# Side-chain requirements of a nanobody against a three-helix bundle domain

The target is a three-helix bundle dimerization domain-containing protein from the Terrabacteria group: MTAESTASNHVLMPSSDEIRRLEELPDRLAQRFPAISTWTITTIVHEVHHGFDGRPVREFVPLLVERVAARQLVSAVR

The starting binder is a nanobody (VHH): EVQLVESGGGVVQPGGSLRLSCAASGFTISSNDMYWYRQAAGIERELIASIERDGSTSYVKSVKGRFTISRDNSENTMYLQMNSLRAEDTGLYYCAKGAMVPITSDGYDVELIWYWGQGTLVTVSS

Here is the predicted structure of the unmutated complex.
């Protein structure tokens, strides 16, 4: 008897805290990669974040997005 | 296999128009964010326009109002309509998409890779 199983769809939605943390990433990455335009960096962050759409565990998504985006940006500079 | 093929480039006078095409195979355009980049001689490739999977479009300031990105999902083809062309628009134009590839079985260690076409040359000269 689990009538309270309605929360599963909300687990897939990004929280306002997740979104706020992701909005800070382009500026932080721009400090590390000044030769790359902010629009390009923002686009990469957005594309990487999309790669986590629908994942049920969201707690580490901003950290993972930053790690993946930074690796991409390191490759672009080399 | 993922493949992107650009076409429609050519020589045009200032103020003229061109329509570029990006024919895609190996994936569905409407399920992906898609991008146009361009590269002038001696400088790095720049992002100029995007169309997200939800249909939202964005443009760099220097082309906004002159260029229109669109797609035809039945033909699996993206377009760039370029109007009011200027000499500074001369360059090699590429379409592109990103893809996330898992490195580990849990799917959280991933890599962003990019697919590019061969490019199509646009020359704006009097």

Numbering is sequential along each chain and follows no antibody scheme. The site comprises two helical stretches of the target, W39 to F52 and L64 to Q72, and the intervening loop that carries R55. In the starting design, the binder's framework rests on target W39 and T43, CDR1 and CDR2 meet target T43, H46, E47 and H50, and CDR3 reaches across both helices to the loop.

All structures and outcomes here are computed predictions, with no laboratory measurement behind them. Each variant is made from, and compared with, the working design, meaning the best so far.

## 1. M100F

Binder M100, in CDR3, lies against target V48, G51 and F52. With M100F, predicted binding gets worse. No reliable pose emerges, but a rigid ring may fit poorly where flexible methionine can adapt.

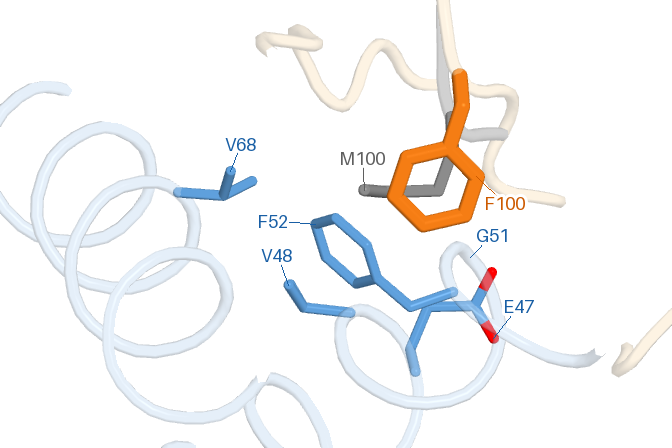
M100F beside target V48, G51 and F52, with the old side chain gray, the new one orange and target residues blue. Only one of the repeated predictions is pictured each time, with dashes for its possible hydrogen bonds; the discussion ignores those that don't recur across predictions.

## 2. Y108Q, L112G and W114Y

In CDR3, Y108 contacts target L64, L112 sits against target E47, V48 and Q72, and W114 grazes that same Q72. The binder bearing Y108Q, L112G and W114Y is predicted to engage far less tightly than the working design. It cannot be placed with confidence. Lost nonpolar surface is a plausible cause, though the three effects cannot be separated.

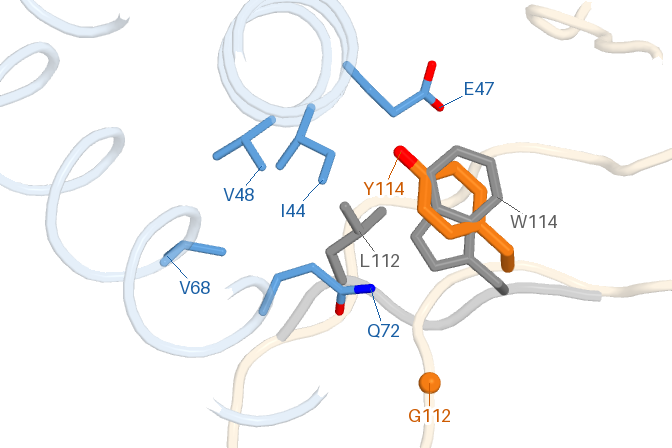
L112G and W114Y overlaid on the earlier pose, near target I44, E47, V48 and Q72.

## 3. L112I

L112I exchanges the leucine against target E47, V48 and Q72 for its isomer. The substitution is expected to impair binding. The pose is uncertain, but because size and hydrophobicity hardly change, the position of the side-chain branch probably matters.

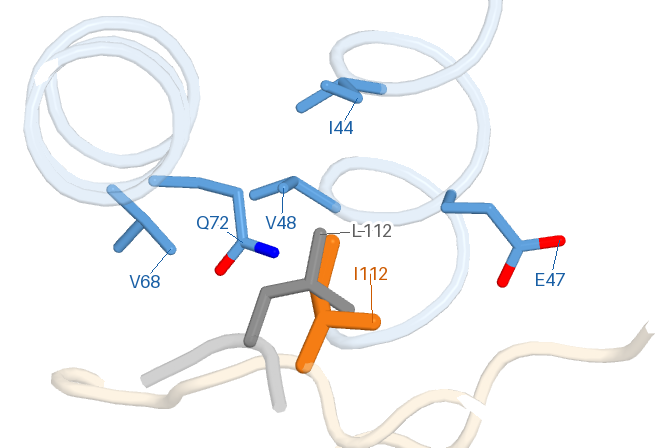
L112I among target I44, E47, V48, V68 and Q72.

## 4. Y35V

Y35, in CDR1, rests on target T43 and hydrogen-bonds to target E47. Carrying Y35V, the binder is predicted to bind far less readily. No dependable pose results. Valine has neither the reach nor the hydroxyl of tyrosine, which likely explains the loss.

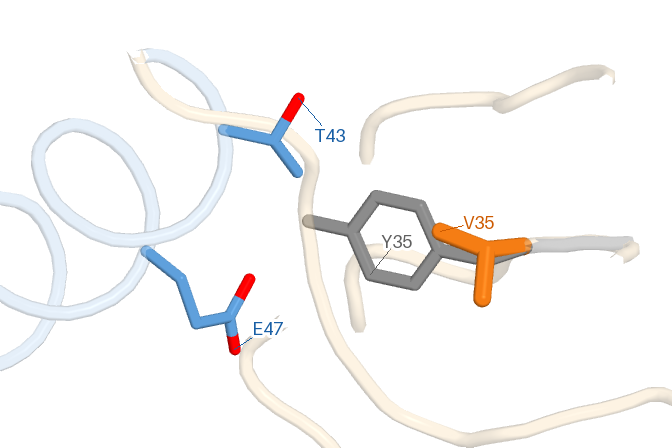
Y35V overlaid on the earlier pose, with target T43 and E47.

## 5. Y108H

Y108H puts a smaller, more polar ring in place of the CDR3 tyrosine touching target L64. Predicted binding stays about where it was, so the starting sequence remains the working design. H108 only brushes target R55, while binder D33 gains a hydrogen bond to target H46 and binder D109 loses its salt bridge to target R67. These changes may roughly cancel.

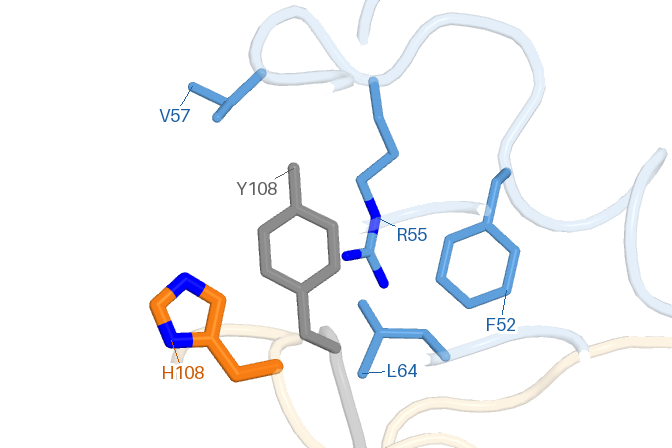
Y108H with target F52, R55, V57 and L64.

## 6. M100I

M100I places a shorter, branched side chain where methionine meets target V48, G51 and F52. The binder bearing it is predicted to engage far more tightly, and it becomes the working design.

Of those three partners, I100 keeps only G51. Elsewhere, binder Y35 gains packing against target E47, binder L112 reaches target I44, and binder D33 replaces binder E52 in hydrogen bonding to target H46. Framework L47 loses contact with target T43. A compact residue may let its neighbours seat better, which would also fit the result with phenylalanine.

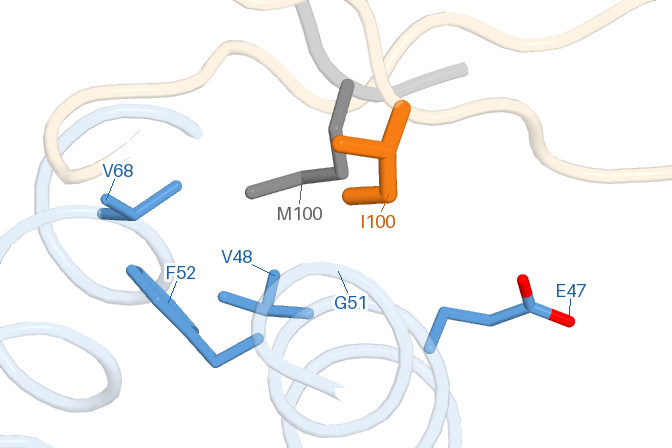
M100I beside target E47, V48, G51 and F52.

## 7. R53K, G107P and V110N

R53, in CDR2, leans on target H50. In CDR3, G107 skims target F52 and R55, while V110 contacts target F52 and V68 and makes a backbone hydrogen bond to target R71. Together, R53K, G107P and V110N are expected to improve binding, and all three are carried forward.

K53 adds a salt bridge to target D53, and both N110 and the P107 backbone hydrogen-bond to target R55, although binder Y108 loses packing on target F52 and R55. Proline may also stiffen CDR3, but this variant cannot assign credit to any one substitution.

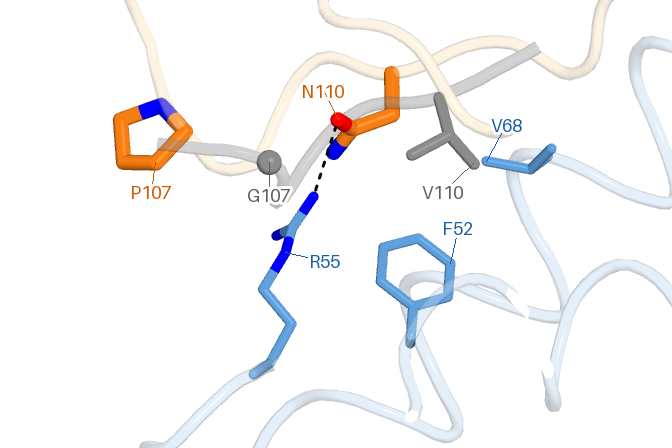
V110N and G107P with target F52, R55 and V68.

## 8. Y35H, P107E and W114H

Binder Y35 contacts target T43 and E47, the P107 backbone bonds to target R55, and W114 lightly touches target I44, E47 and Q72. Given Y35H, P107E and W114H, the binder is predicted to bind far less readily. Its placement is unresolved. Losing Y35 could be enough, as Y35V suggests, though the other substitutions may contribute.

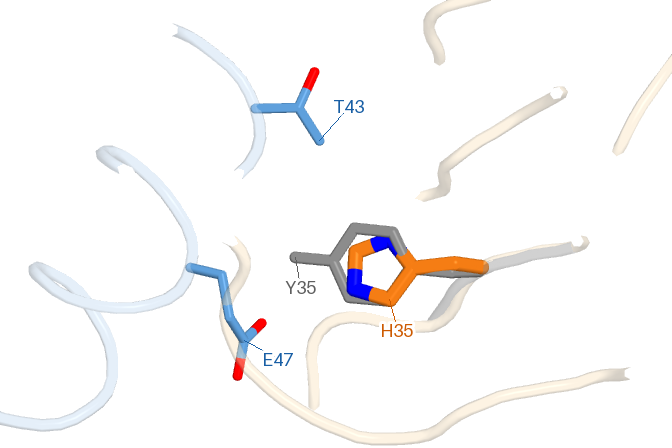
Y35H overlaid on the earlier pose, beside target T43 and E47.

## 9. Y108D

Binder Y108 now lies against target F60 and L64, with a backbone hydrogen bond to target R67. When it comes to Y108D, predicted binding gets much worse. There is no trustworthy pose, but a short, charged side chain is probably ill suited to this nonpolar patch.

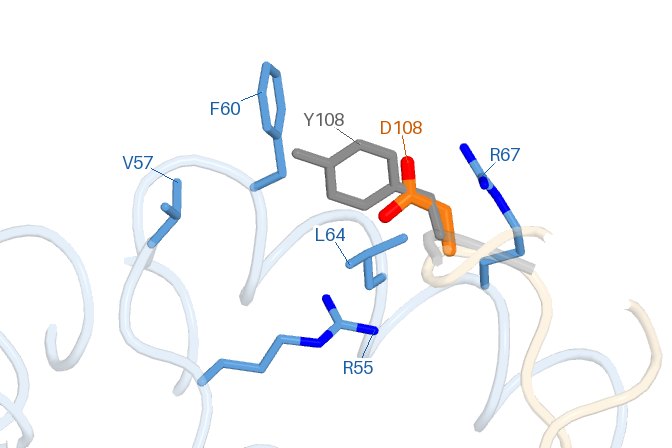
Y108D with target R55, V57, F60, L64 and R67.

## 10. Y59F, G98Y and L112S

Y59 in CDR2 and G98 in CDR3 make glancing contact with target W39 and E47, respectively, and L112 rests on target E47 and Q72. The binder bearing Y59F, G98Y and L112S is predicted to engage far less tightly than the working design.

It adopts a different pose, with Y98 and S112 against target P56 and a hydrogen bond between the backbones of S112 and target A7. These new contacts probably reflect disruption of the original fit.

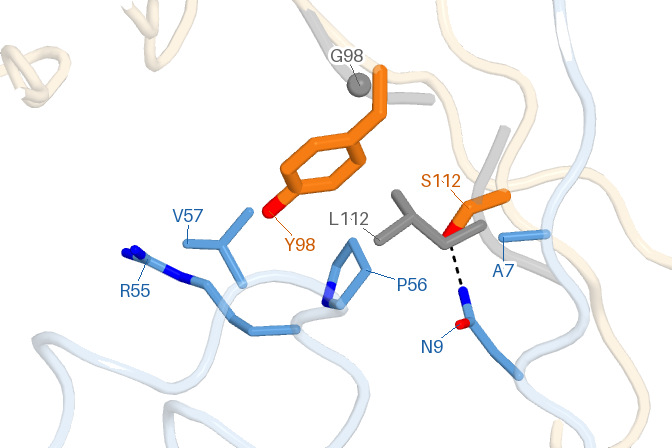
L112S and G98Y, with the old binder overlaid on the new pose, near target A7, N9 and P56.

## 11. N110Y

Binder N110 touches target F52, hydrogen-bonds to target R55 and holds target R71 through its backbone. N110Y is expected to make little difference to binding, and it is not kept. Tyrosine preserves these interactions and adds packing on target R55 and L64, but binder P107 loses its bond to R55, perhaps offsetting the gain.

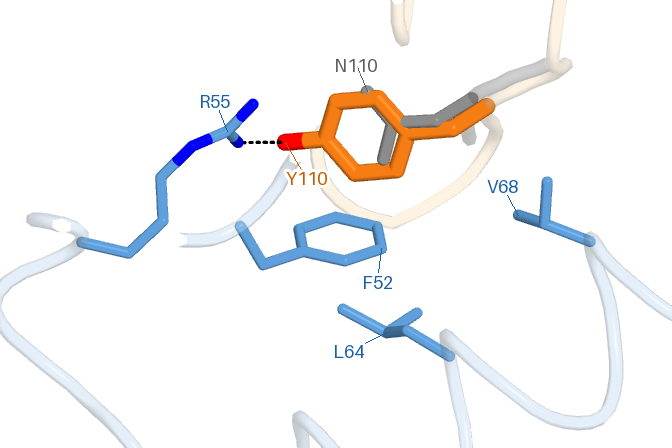
N110Y among target F52, R55, L64 and V68.

## 12. L112S

L112S, made alone, replaces the leucine on target E47 and Q72 with a small polar residue. So altered, the binder is predicted to bind far less readily. No clear pose is found. Serine presumably cannot fill the space that leucine occupies between the two helices.

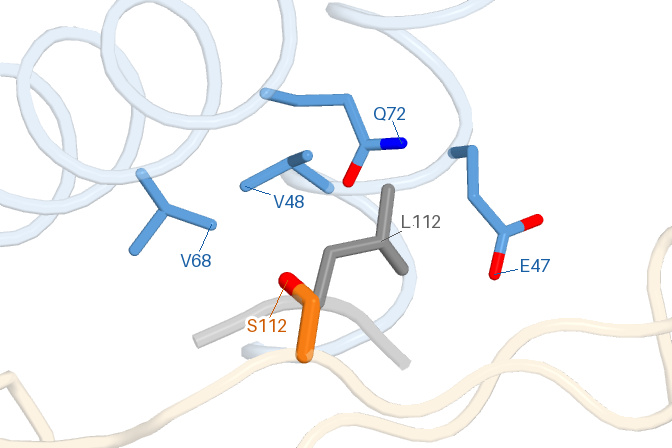
L112S overlaid on the earlier pose, with target E47, V48, V68 and Q72.

## 13. Y108R

Y108R introduces a positive charge where the binder's tyrosine meets target F60 and L64. Here, predicted binding gets much worse. The pose is unreliable, though repulsion from target R55 and R67 is possible. Since aspartate also fares badly and histidine was tolerated in an earlier background, the position appears to prefer a neutral ring.

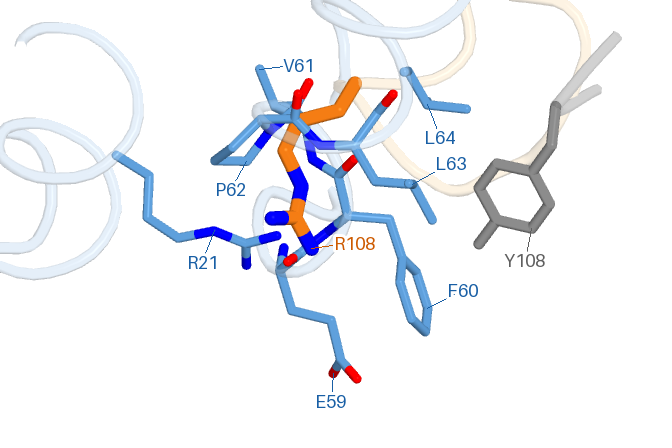
Y108R overlaid on the earlier pose, near target E59, F60, L63 and L64.

## 14. Y35A, S50G and L112G

Binder Y35 contacts target T43 and E47, S50 in CDR2 just reaches target T43, and L112 meets target E47 and Q72. The binder bearing Y35A, S50G and L112G is predicted to engage far less tightly. It has no well-defined pose, plausibly because two positions that are each sensitive alone are truncated together.

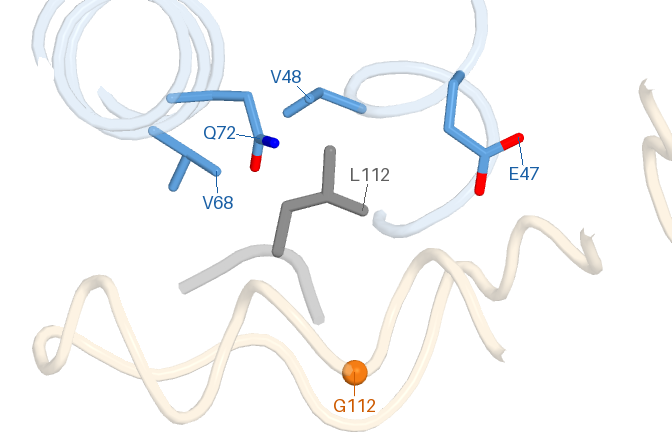
L112G overlaid on the earlier pose, beside target E47, V48, V68 and Q72.

## 15. K53L, I103W and L112W

Binder K53 touches target H50 and pairs with target D53, I103 in CDR3 grazes target R71, and L112 lies on target E47 and Q72. K53L, I103W and L112W are together expected to impair binding severely. The complex cannot be modelled confidently. Tryptophan may overfill position 112, although its effect is not isolated.

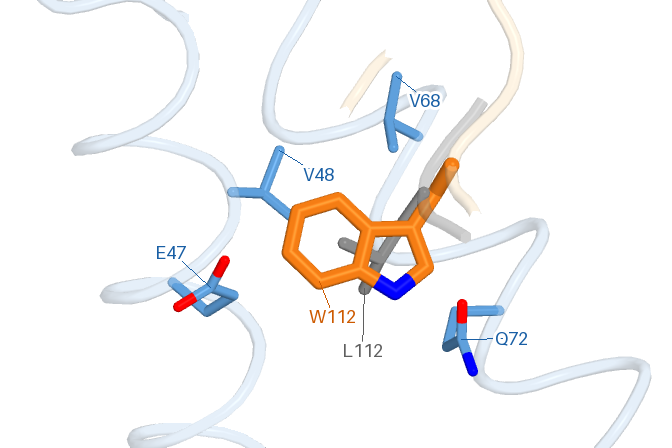
L112W overlaid on the earlier pose, among target E47, V48, V68 and Q72.

## 16. K53R

K53R restores the starting arginine in place of the lysine that contacts target H50 and D53. With this substitution, the binder is predicted to bind more readily, and the variant becomes the working design.

R53 stays on target H50 without the salt bridge, and binder D33 and E52 lose hydrogen bonds to target H50 and H46, respectively. Binder Y108, however, gains packing on target F52 and R55 and a hydrogen bond to the backbone of target V57, so the benefit may be indirect. By inference, the gain in variant 7 comes from G107P, V110N or both.

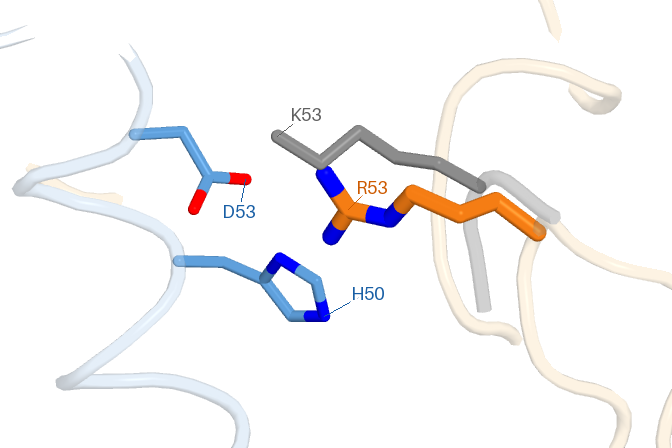
Binder K53R with target H50 and D53.

## 17. N110I

In this working design, the only notable contact of N110 is its backbone hydrogen bond to target R71. With N110I, predicted binding gets better, and the substitution is retained. I110 keeps that bond and settles against target G51 and F52, while framework L47 loses contact with target T43. A branched hydrocarbon probably suits the nonpolar surface formed by a glycine beside a phenylalanine.

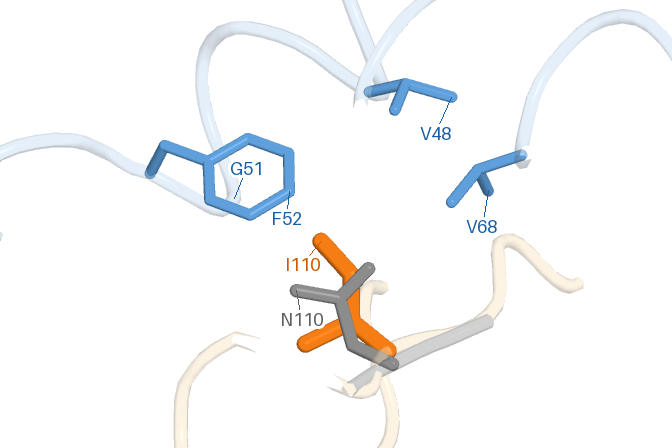
N110I beside target V48, G51, F52 and V68.

## 18. I110H

I110H puts a polar ring where isoleucine covers target G51 and F52. The binder bearing it is predicted to engage far less tightly than the working design.

H110 keeps the contacts with target F52 and R71 and hydrogen-bonds to target R55, but leaves G51. Binder P107 and Y108 both lose packing on R55, and Y108 also loses F52, although some contacts form elsewhere. Disturbed CDR3 packing is a possible cause. Bulk alone is an unlikely one, since tyrosine earlier matched asparagine here.

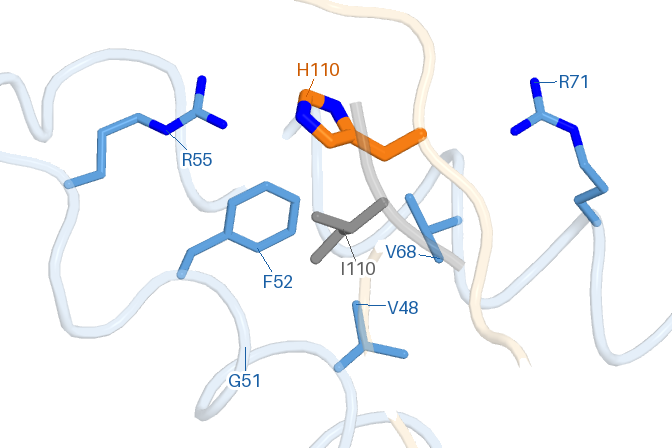
I110H with target G51, F52, R55 and R71.

## 19. D33K

D33, in CDR1, sits close to the like charge of target E47, and D33K reverses the binder's charge at this spot. The substitution is predicted to impair binding, and it is not kept. K33 makes only marginal contact with E47, forming no salt bridge, and binder R53 comes away from target H50. The aspartate may help to position that arginine.

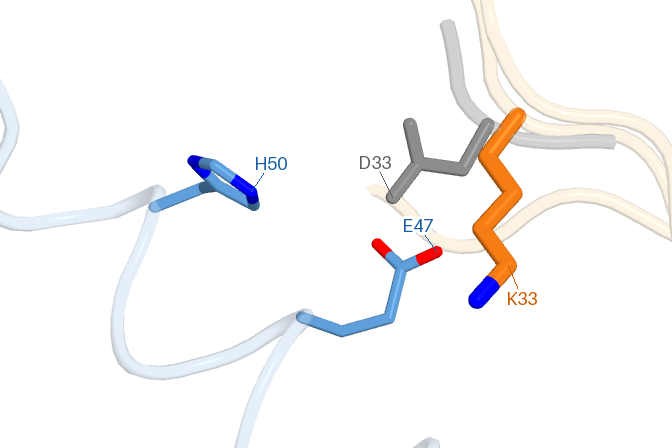
D33K with target E47 and H50.

## What the predictions favor

The best design overall is variant 17: EVQLVESGGGVVQPGGSLRLSCAASGFTISSNDMYWYRQAAGIERELIASIERDGSTSYVKSVKGRFTISRDNSENTMYLQMNSLRAEDTGLYYCAKGAIVPITSDPYDIELIWYWGQGTLVTVSS

It differs from the start by M100I, G107P and V110I, all in CDR3. Its interface is modelled with confidence, and its predicted binding is far better than that of the start.

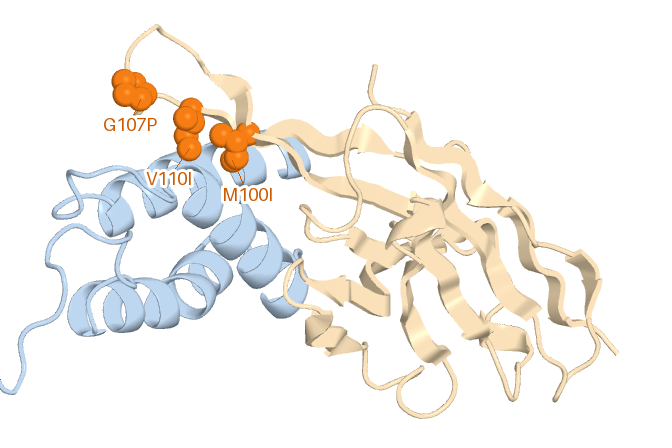
The final complex, with the target pale blue, the binder pale orange and side chains that differ from the start as orange spheres.

Binder positions 35, 108 and 112 appear to carry the interface. The predictions favor tyrosine at 35, long enough to cover target T43 and hydrogen-bond to E47. At 112 they favor leucine, which fits among target I44, E47, V48 and Q72. At 108 they favor a neutral aromatic ring, with tyrosine lying against target F52, R55, V57 and L64.

Around these anchors, the surface at target G51 and F52 is best matched by compact hydrophobic residues, with isoleucine at both 100 and 110. Arginine is preferred to lysine at binder 53, against target H50. P107 rests on target R55, although its own contribution is never isolated. The framework contacts with target W39 and the salt bridge from binder E111 to target R71 persist but are untested.

The predictions argue against shortening Y35, shrinking or rebranching L112, and placing a charge at 108, phenylalanine at 100 or histidine at 110. They also caution against relying on charge pairing alone, since lysine at binder 33 or 53 fares worse than the original residue despite an acidic target residue nearby.